User: A threonine on one helix of my target, a putative quinol monooxygenase from Exiguobacterium, lies against both a serine and the CDR3 loop of my nanobody.

The target sequence is: MKMYALIGKLVTRSGNRDKLVSILSEAAKEVGGIAGCEAYRVHVSLDEPDTVFVYEVWKSEETHQASLTIPEVKAYIDQARPILENVERIATLELRS

The starting nanobody is: QVQLVESGGGLVQPGGSLRLSCAASGFTSSINFQSWVRQAPGEGFEWVSSISKRGKTVDGDSAKGRFTTSRDDAKNTLYLQMSNLQPEDTGVYYCATLNLKGEFDLDLSWGQGTQVTVSS

Modelled complex:
Amino acid sequence: MKMYALIGKLVTRSGNRDKLVSILSEAAKEVGGIAGCEAYRVHVSLDEPDTVFVYEVWKSEETHQASLTIPEVKAYIDQARPILENVERIATLELRS
Amino acid sequence: QVQLVESGGGLVQPGGSLRLSCAASGFTSSINFQSWVRQAPGEGFEWVSSISKRGKTVDGDSAKGRFTTSRDDAKNTLYLQMSNLQPEDTGVYYCATLNLKGEFDLDLSWGQGTQVTVSS
């Protein structure tokens, strides 16, 4: 079974980085309990003051997509949306070791 | 908009079977992903199983070996065939559809649910 990983880059509206970190840290606790989620890690950029990276590992791409149909997950996304300037999936990865 | 109507729930004895249906109408061509999700009394939502636009199914732990998700594209209808039902399977079963427009731009629809009750 080959695990599916992704790295997302989230740029906040100026001054909102720590608020985004708070929202995503709460999401990480909920998402980490979902069947098929192996990792959900929130990182702040050391180079860009309003930038957050999220590293996620799932048993499959489909389990990641299935998580998005869960109301609690959507609620966290809705909380984050107003403070975001840009969101980009910068890598999708297949775990090999 | 996508409208969803679940049906097929009811009262069954342990070990019994049910087939749930979810009829979709409206702008169904935009659906990327479909799921069955359930909620037992006093509990949060539990993901049951999903099917992708291309027809690949993935199952949660509670569904493996007992439940089969399928879809009839001609009828825009999602099915959940449940077998060997146990009291723990009691709850309201919802179908959900996802149109993923962007990373954080989700168009999620779900129906009113259908009650499944498995007598102890």

How do they fit together?

Model: That threonine is the target's Thr69, hydrogen bonded to the binder's Ser35. The nanobody covers the helical stretch from the target's Glu62 to Arg81, and its CDR3 reaches strand residues such as Leu10 and Arg89. Numbering is sequential along each chain, with no antibody scheme. All structures and binding effects here are computed, not measured, and may be mistaken.

User: The first step is L98T. What does it do?

Model: It is expected to hurt. The binder's Leu98, in CDR3, rests against the target's Leu68 and Thr69, and with threonine there the model finds no reliable pose. A shorter, more polar side chain probably covers that patch less well. The starting sequence remains the working design.

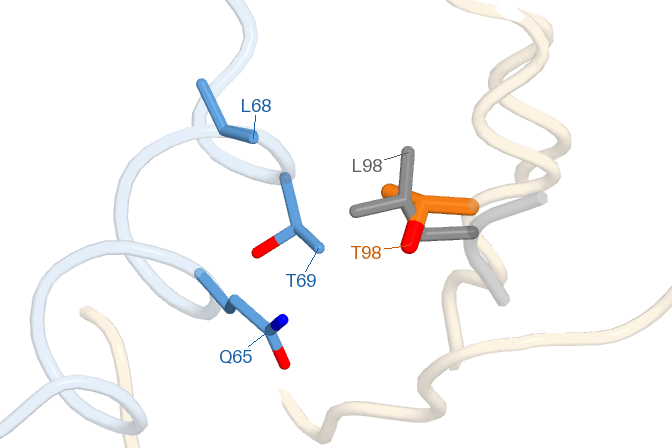
L98T beside the target's Gln65, Leu68 and Thr69, with the old side chain gray, the new one orange and target residues blue. Each close-up shows one of several predicted models, with close polar atoms joined by dashes; the text goes by what most predictions agree on, which may be fewer bonds.

User: What about V58Y/L106M?

Model: This variant is expected to be a weaker binder. The binder's Val58, in CDR2, touches the target's Glu62, while Leu106 in CDR3 lies on the target's Leu68 and Ile77. Tyrosine adds bulk and methionine adds flexibility, but the new placement is uncertain and neither can be singled out.

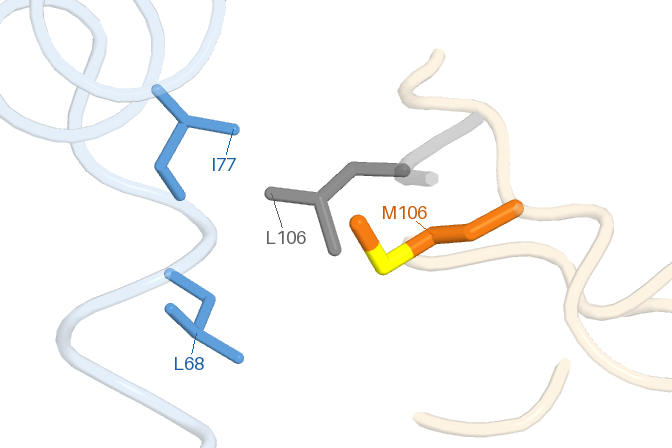
L106M near the target's Leu68 and Ile77, with the variant laid onto the earlier design's pose.

User: And F33Y?

Model: By the model, it is less likely to bind. The binder's Phe33, in CDR1, sits against the target's Glu62, Gln65 and Ala66. Tyrosine adds only a hydroxyl, yet the complex is no longer confidently predicted, which suggests that the group lacks room or a hydrogen-bonding partner.

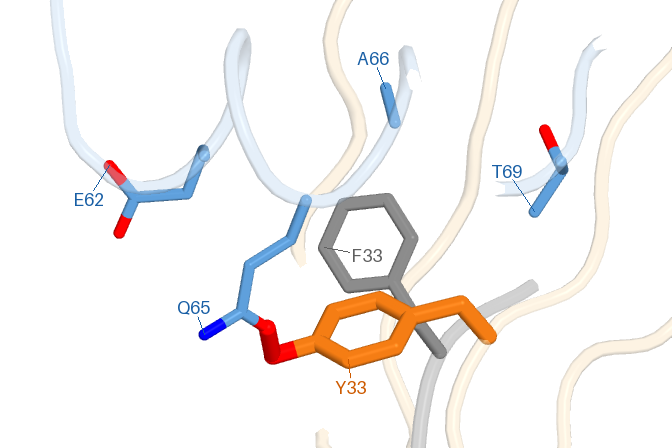
F33Y with the target's Glu62, Gln65, Ala66 and Thr69.

User: How does S35W fare?

Model: It is expected to hurt badly. The binder's Ser35, also in CDR1, fits against the target's Thr69 and hydrogen bonds to it. Tryptophan removes the hydroxyl and probably crowds the helix, and no dependable pose emerges.

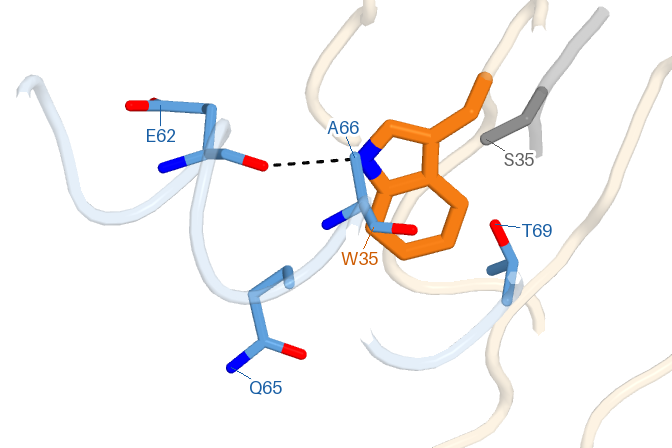
S35W beside the target's Glu62, Gln65, Ala66 and Thr69.

User: What happens with L98G/D105M?

Model: A weaker binder is expected, with no settled pose. Glycine removes the side chain that covers the target's Leu68 and Thr69, and methionine replaces the binder's Asp105, a CDR3 residue that only grazes the target's Arg81. Losing leucine's packing is a plausible cause, but either mutation could contribute.

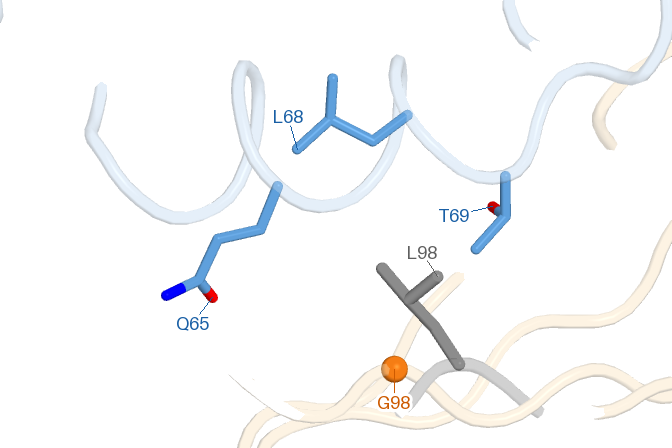
L98G with the target's Gln65, Leu68 and Thr69.

User: Suppose the mutation is F33H.

Model: That is expected to hurt. Histidine keeps a flat ring but brings polar nitrogens to where the binder's Phe33 meets the target's Glu62, Gln65 and Ala66. The model cannot place this variant securely, so a ring alone does not seem sufficient.

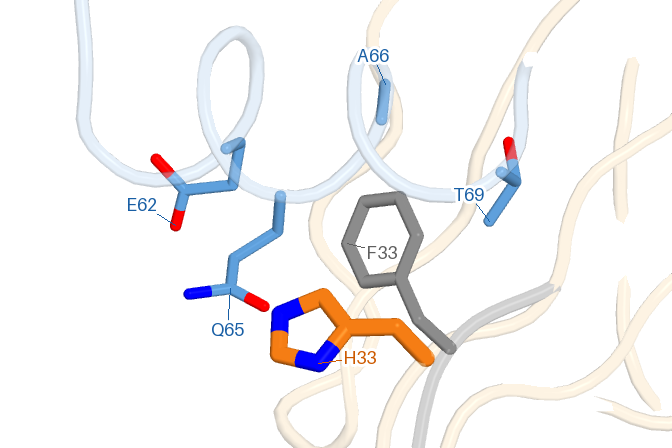
F33H next to the target's Glu62, Gln65, Ala66 and Thr69.

User: What does L108S do?

Model: It makes binding less likely, by the model. The binder's Leu108, late in CDR3, leans on the target's Thr69 and Lys74. Both offer carbon surface despite their polar groups, and a small serine probably covers too little of it. The resulting pose is unreliable.

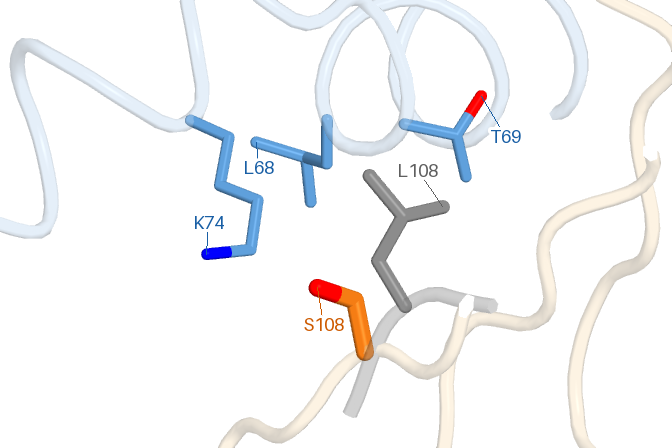
L108S near the target's Leu68, Thr69 and Lys74.

User: How about F33Y/V58I?

Model: The pair is expected to give a weaker binder. Both binder positions originally touch the target's Glu62, and their new contacts cannot be read with confidence. F33Y is unfavorable by itself, so this says little about isoleucine beyond its failure to rescue the tyrosine.

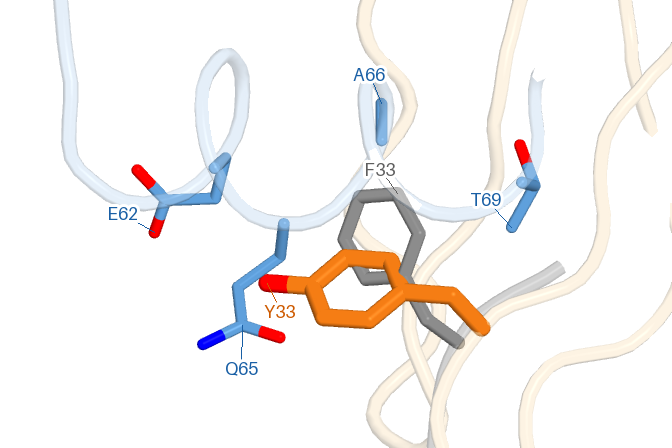
The F33Y mutation of this pair, with the target's Glu62, Gln65, Ala66 and Thr69.

User: And F33S?

Model: Serine is expected to hurt, and it leaves the pose in doubt. It removes most of the binder's surface against the target's Glu62, Gln65 and Ala66. Tyrosine, histidine and serine differ in size but all add polarity, so I infer that this spot favors a nonpolar side chain.

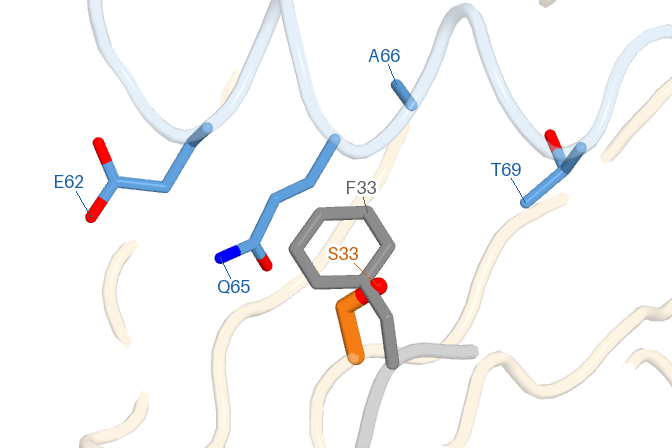
F33S beside the target's Glu62, Gln65, Ala66 and Thr69.

User: What comes of L98T/D105E?

Model: The model rates it less likely to bind and offers no firm pose. Threonine again shortens the side chain facing the target's Leu68 and Thr69, while glutamate lengthens the acid near the target's Arg81. L98T alone is already unfavorable, so glutamate's own effect is unknown. The working design is still the starting one.

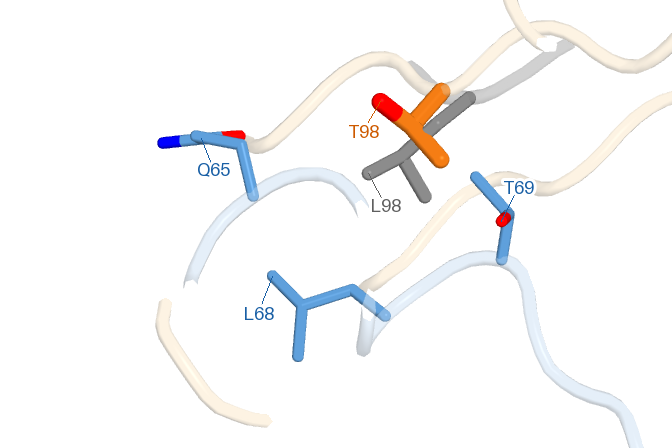
The L98T mutation of this pair, with the target's Gln65, Leu68 and Thr69.

User: What about G102N/L108V?

Model: This is expected to be a much stronger binder, and it becomes the working design. The binder's Val108 keeps leucine's contact with the target's Lys74, though here not with Thr69. Position 102, in CDR3, makes no lasting contact as either glycine or asparagine.

Elsewhere, the binder's framework residue Phe45 gains packing and a backbone hydrogen bond with the target's Glu72, and the binder's Ala96 meets Thr69. The binder's Glu103 lets go of the target's Val87. A smaller nonpolar residue may let the nanobody settle closer, or asparagine may restrain the loop, but the credit belongs to the pair.

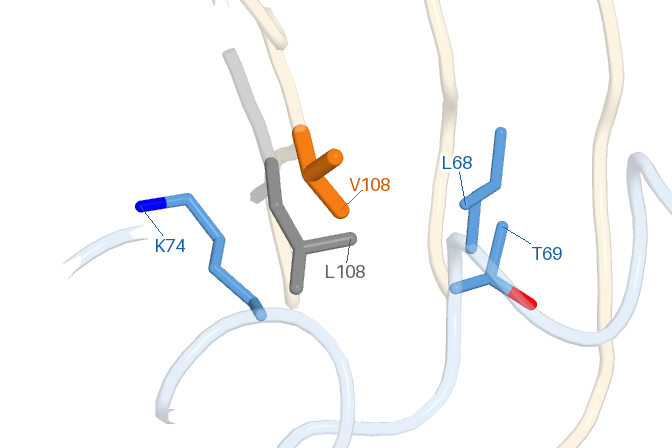
L108V with the target's Leu68, Thr69 and Lys74.

User: On that background, what does S35F do?

Model: A far weaker binder is expected. Phenylalanine cannot make the serine's hydrogen bond to the target's Thr69, and the model loses confidence in the pose. As with tryptophan, the ring is probably too large for the space.

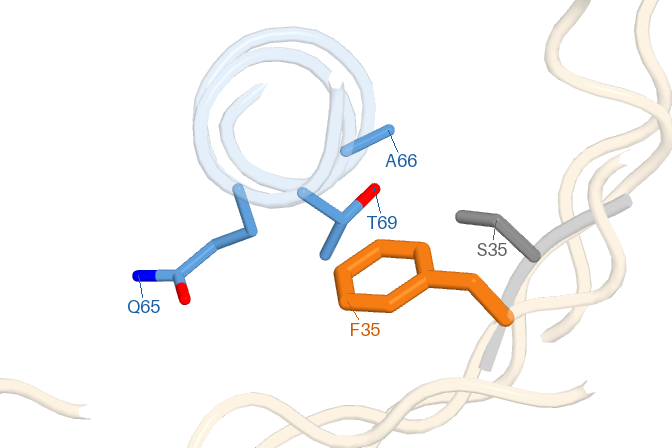
S35F next to the target's Gln65, Ala66 and Thr69.

User: How does F33I compare?

Model: It is expected to help, and it joins the working design. The binder's Ile33 touches the same target residues as phenylalanine: Glu62, Gln65 and Ala66. Farther away, the binder's Glu103 picks up packing on the target's Arg89, while Phe104 loses the target's Leu10. These contacts do not clearly explain the gain. A compact, branched shape may suit the helix better, consistent with a preference for nonpolar residues here.

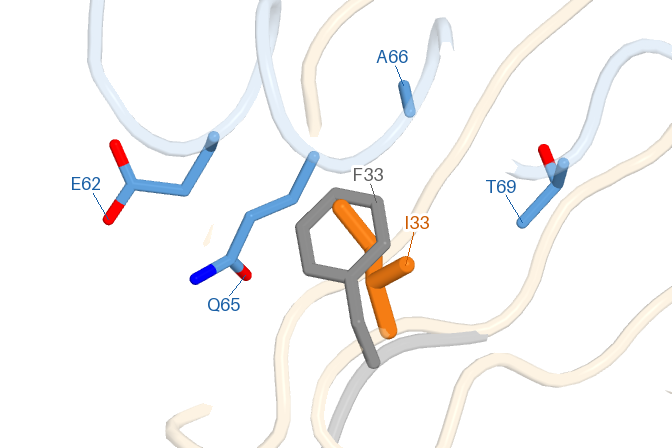
F33I against the target's Glu62, Gln65, Ala66 and Thr69.

User: And S35E?

Model: By the model, this variant is far less likely to bind, and its pose is unresolved. Glutamate can accept hydrogen bonds, but it puts a longer, charged group where serine meets the target's Thr69. Every replacement tried is larger than serine, so limited room is the simplest inference.

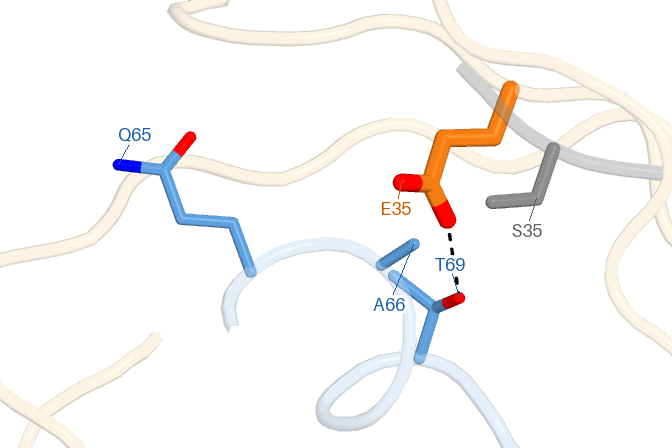
S35E near the target's Gln65, Ala66 and Thr69.

User: What is the outlook for V58H/V108D?

Model: Together they are expected to hurt severely. The binder trades nonpolar valines for histidine by the target's Glu62 and aspartate by its Lys74. Those pairings look complementary, yet no credible pose results. Shedding water from polar groups may cost more than pairing repays, though the blame cannot be divided.

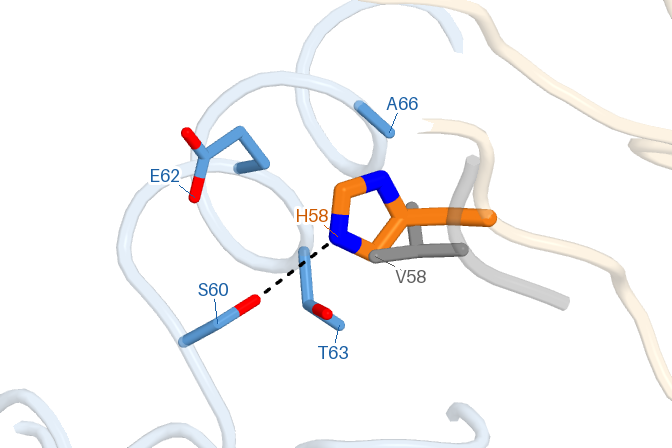
V58H with the target's Ser60, Glu62, Thr63 and Ala66.

User: What does E103Y do?

Model: It is expected to make a stronger binder, so the working design takes it on. The binder's Glu103, in CDR3, forms a salt bridge with the target's Arg89. Tyrosine gives that up but stays against Arg89, spreads over the target's Leu6, Gly8, Leu10, Glu56 and Glu88, and hydrogen bonds to Glu56. Glycine's lack of a side chain probably leaves a hollow in the sheet for the ring.

The surrounding loop engages too. The binder's Leu100 reaches the target's Leu68, its Phe104 regains Leu10, and its Asn102 hydrogen bonds to the backbone of Arg89.

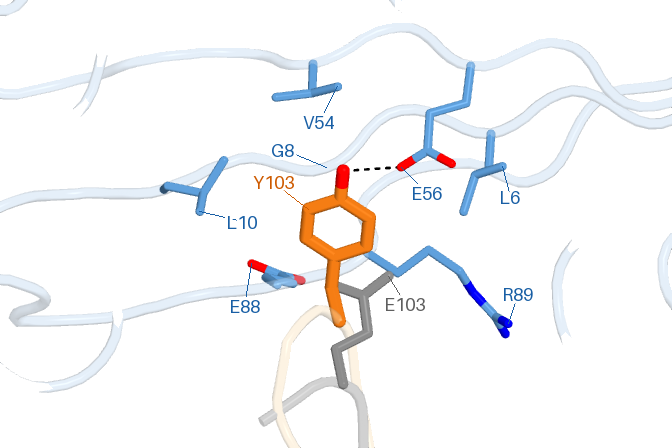
E103Y among the target's Leu6, Gly8, Leu10, Val54, Glu56, Glu88 and Arg89.

User: How about V58T?

Model: Threonine is expected to hurt. The binder's Val58 lies against the target's Glu62, whereas Thr58 only brushes Glu62 and Thr63. The binder's Tyr103 gains the target's Val87, but Val108 loses a contact with Thr69 that is present in the working design. Since threonine is about valine's size, swapping a methyl for a hydroxyl seems to be the problem.

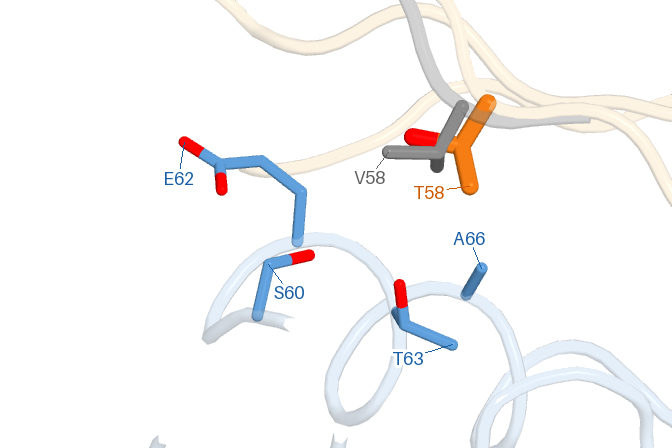
V58T beside the target's Ser60, Glu62, Thr63 and Ala66.

User: And D105S?

Model: It is expected to be a much weaker binder. The binder's Asp105 only skims the target's Arg81, and serine has no consistent contact. The binder's Leu106 gains the target's Ile77, but Leu100 leaves the target's Leu68, Tyr103 leaves Gly8, and Asn102 loses its bond to the Arg89 backbone. Aspartate's slight direct contact hardly explains this, so it may hold the loop in shape or attract the nearby arginine.

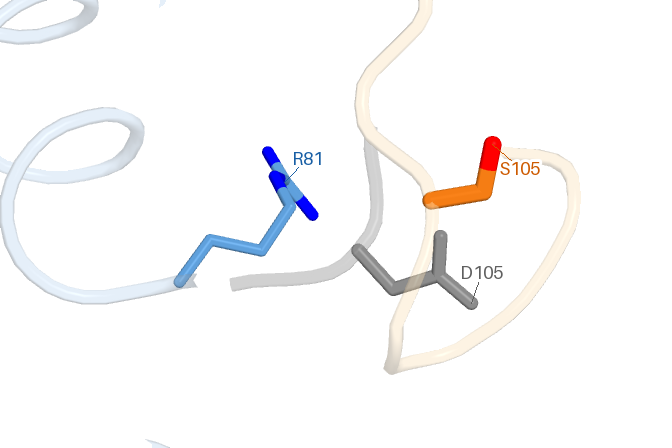
D105S near the target's Arg81.

User: Which design comes out best overall?

Model: The one carrying F33I/G102N/E103Y/L108V. It is expected to be a much stronger binder than the start, and its interface is confidently predicted.

Its sequence is: QVQLVESGGGLVQPGGSLRLSCAASGFTSSINIQSWVRQAPGEGFEWVSSISKRGKTVDGDSAKGRFTTSRDDAKNTLYLQMSNLQPEDTGVYYCATLNLKNYFDLDVSWGQGTQVTVSS

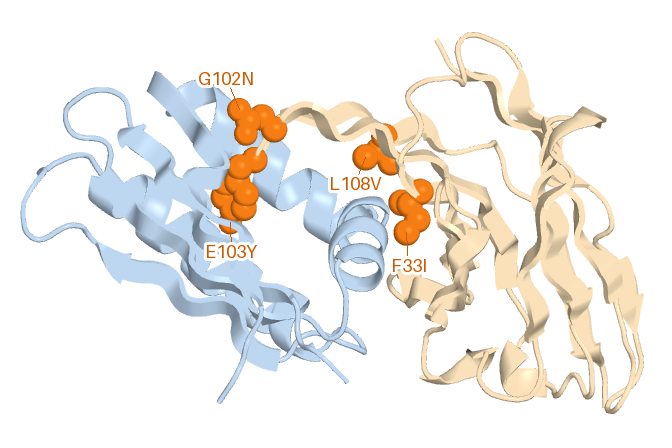
The whole final complex, with the target pale blue, the binder pale orange and the side chains that differ from the start as orange spheres.

User: So what does this target want from a binder?

Model: Along the target's helices, the predictions favor a snug, mostly nonpolar surface. That means isoleucine at binder position 33 against Glu62, Gln65 and Ala66, valine at 58 against Glu62, and leucine at 98 against Leu68. Valine at 108, by Thr69 and Lys74, is favored together with Asn102. At position 35, a small serine bonded to the target's Thr69 fares best.

On the target's strands, they favor tyrosine at binder position 103, covering Gly8 and bonding to Glu56, with Asp105 apparently supporting the loop. The binder's Phe104 and Leu106 add hydrophobic packing, its Lys56 pairs with the target's Glu62, and framework residues Phe45, Trp47 and Trp110 line the region around the target's Pro71, though none of these is tested alone.

The predictions argue against larger residues at binder position 35, polar ones at 33, 58 or 108, shortening Leu98, and replacing Asp105 with serine. Even beside charged target residues, they often favor close packing over an added polar group.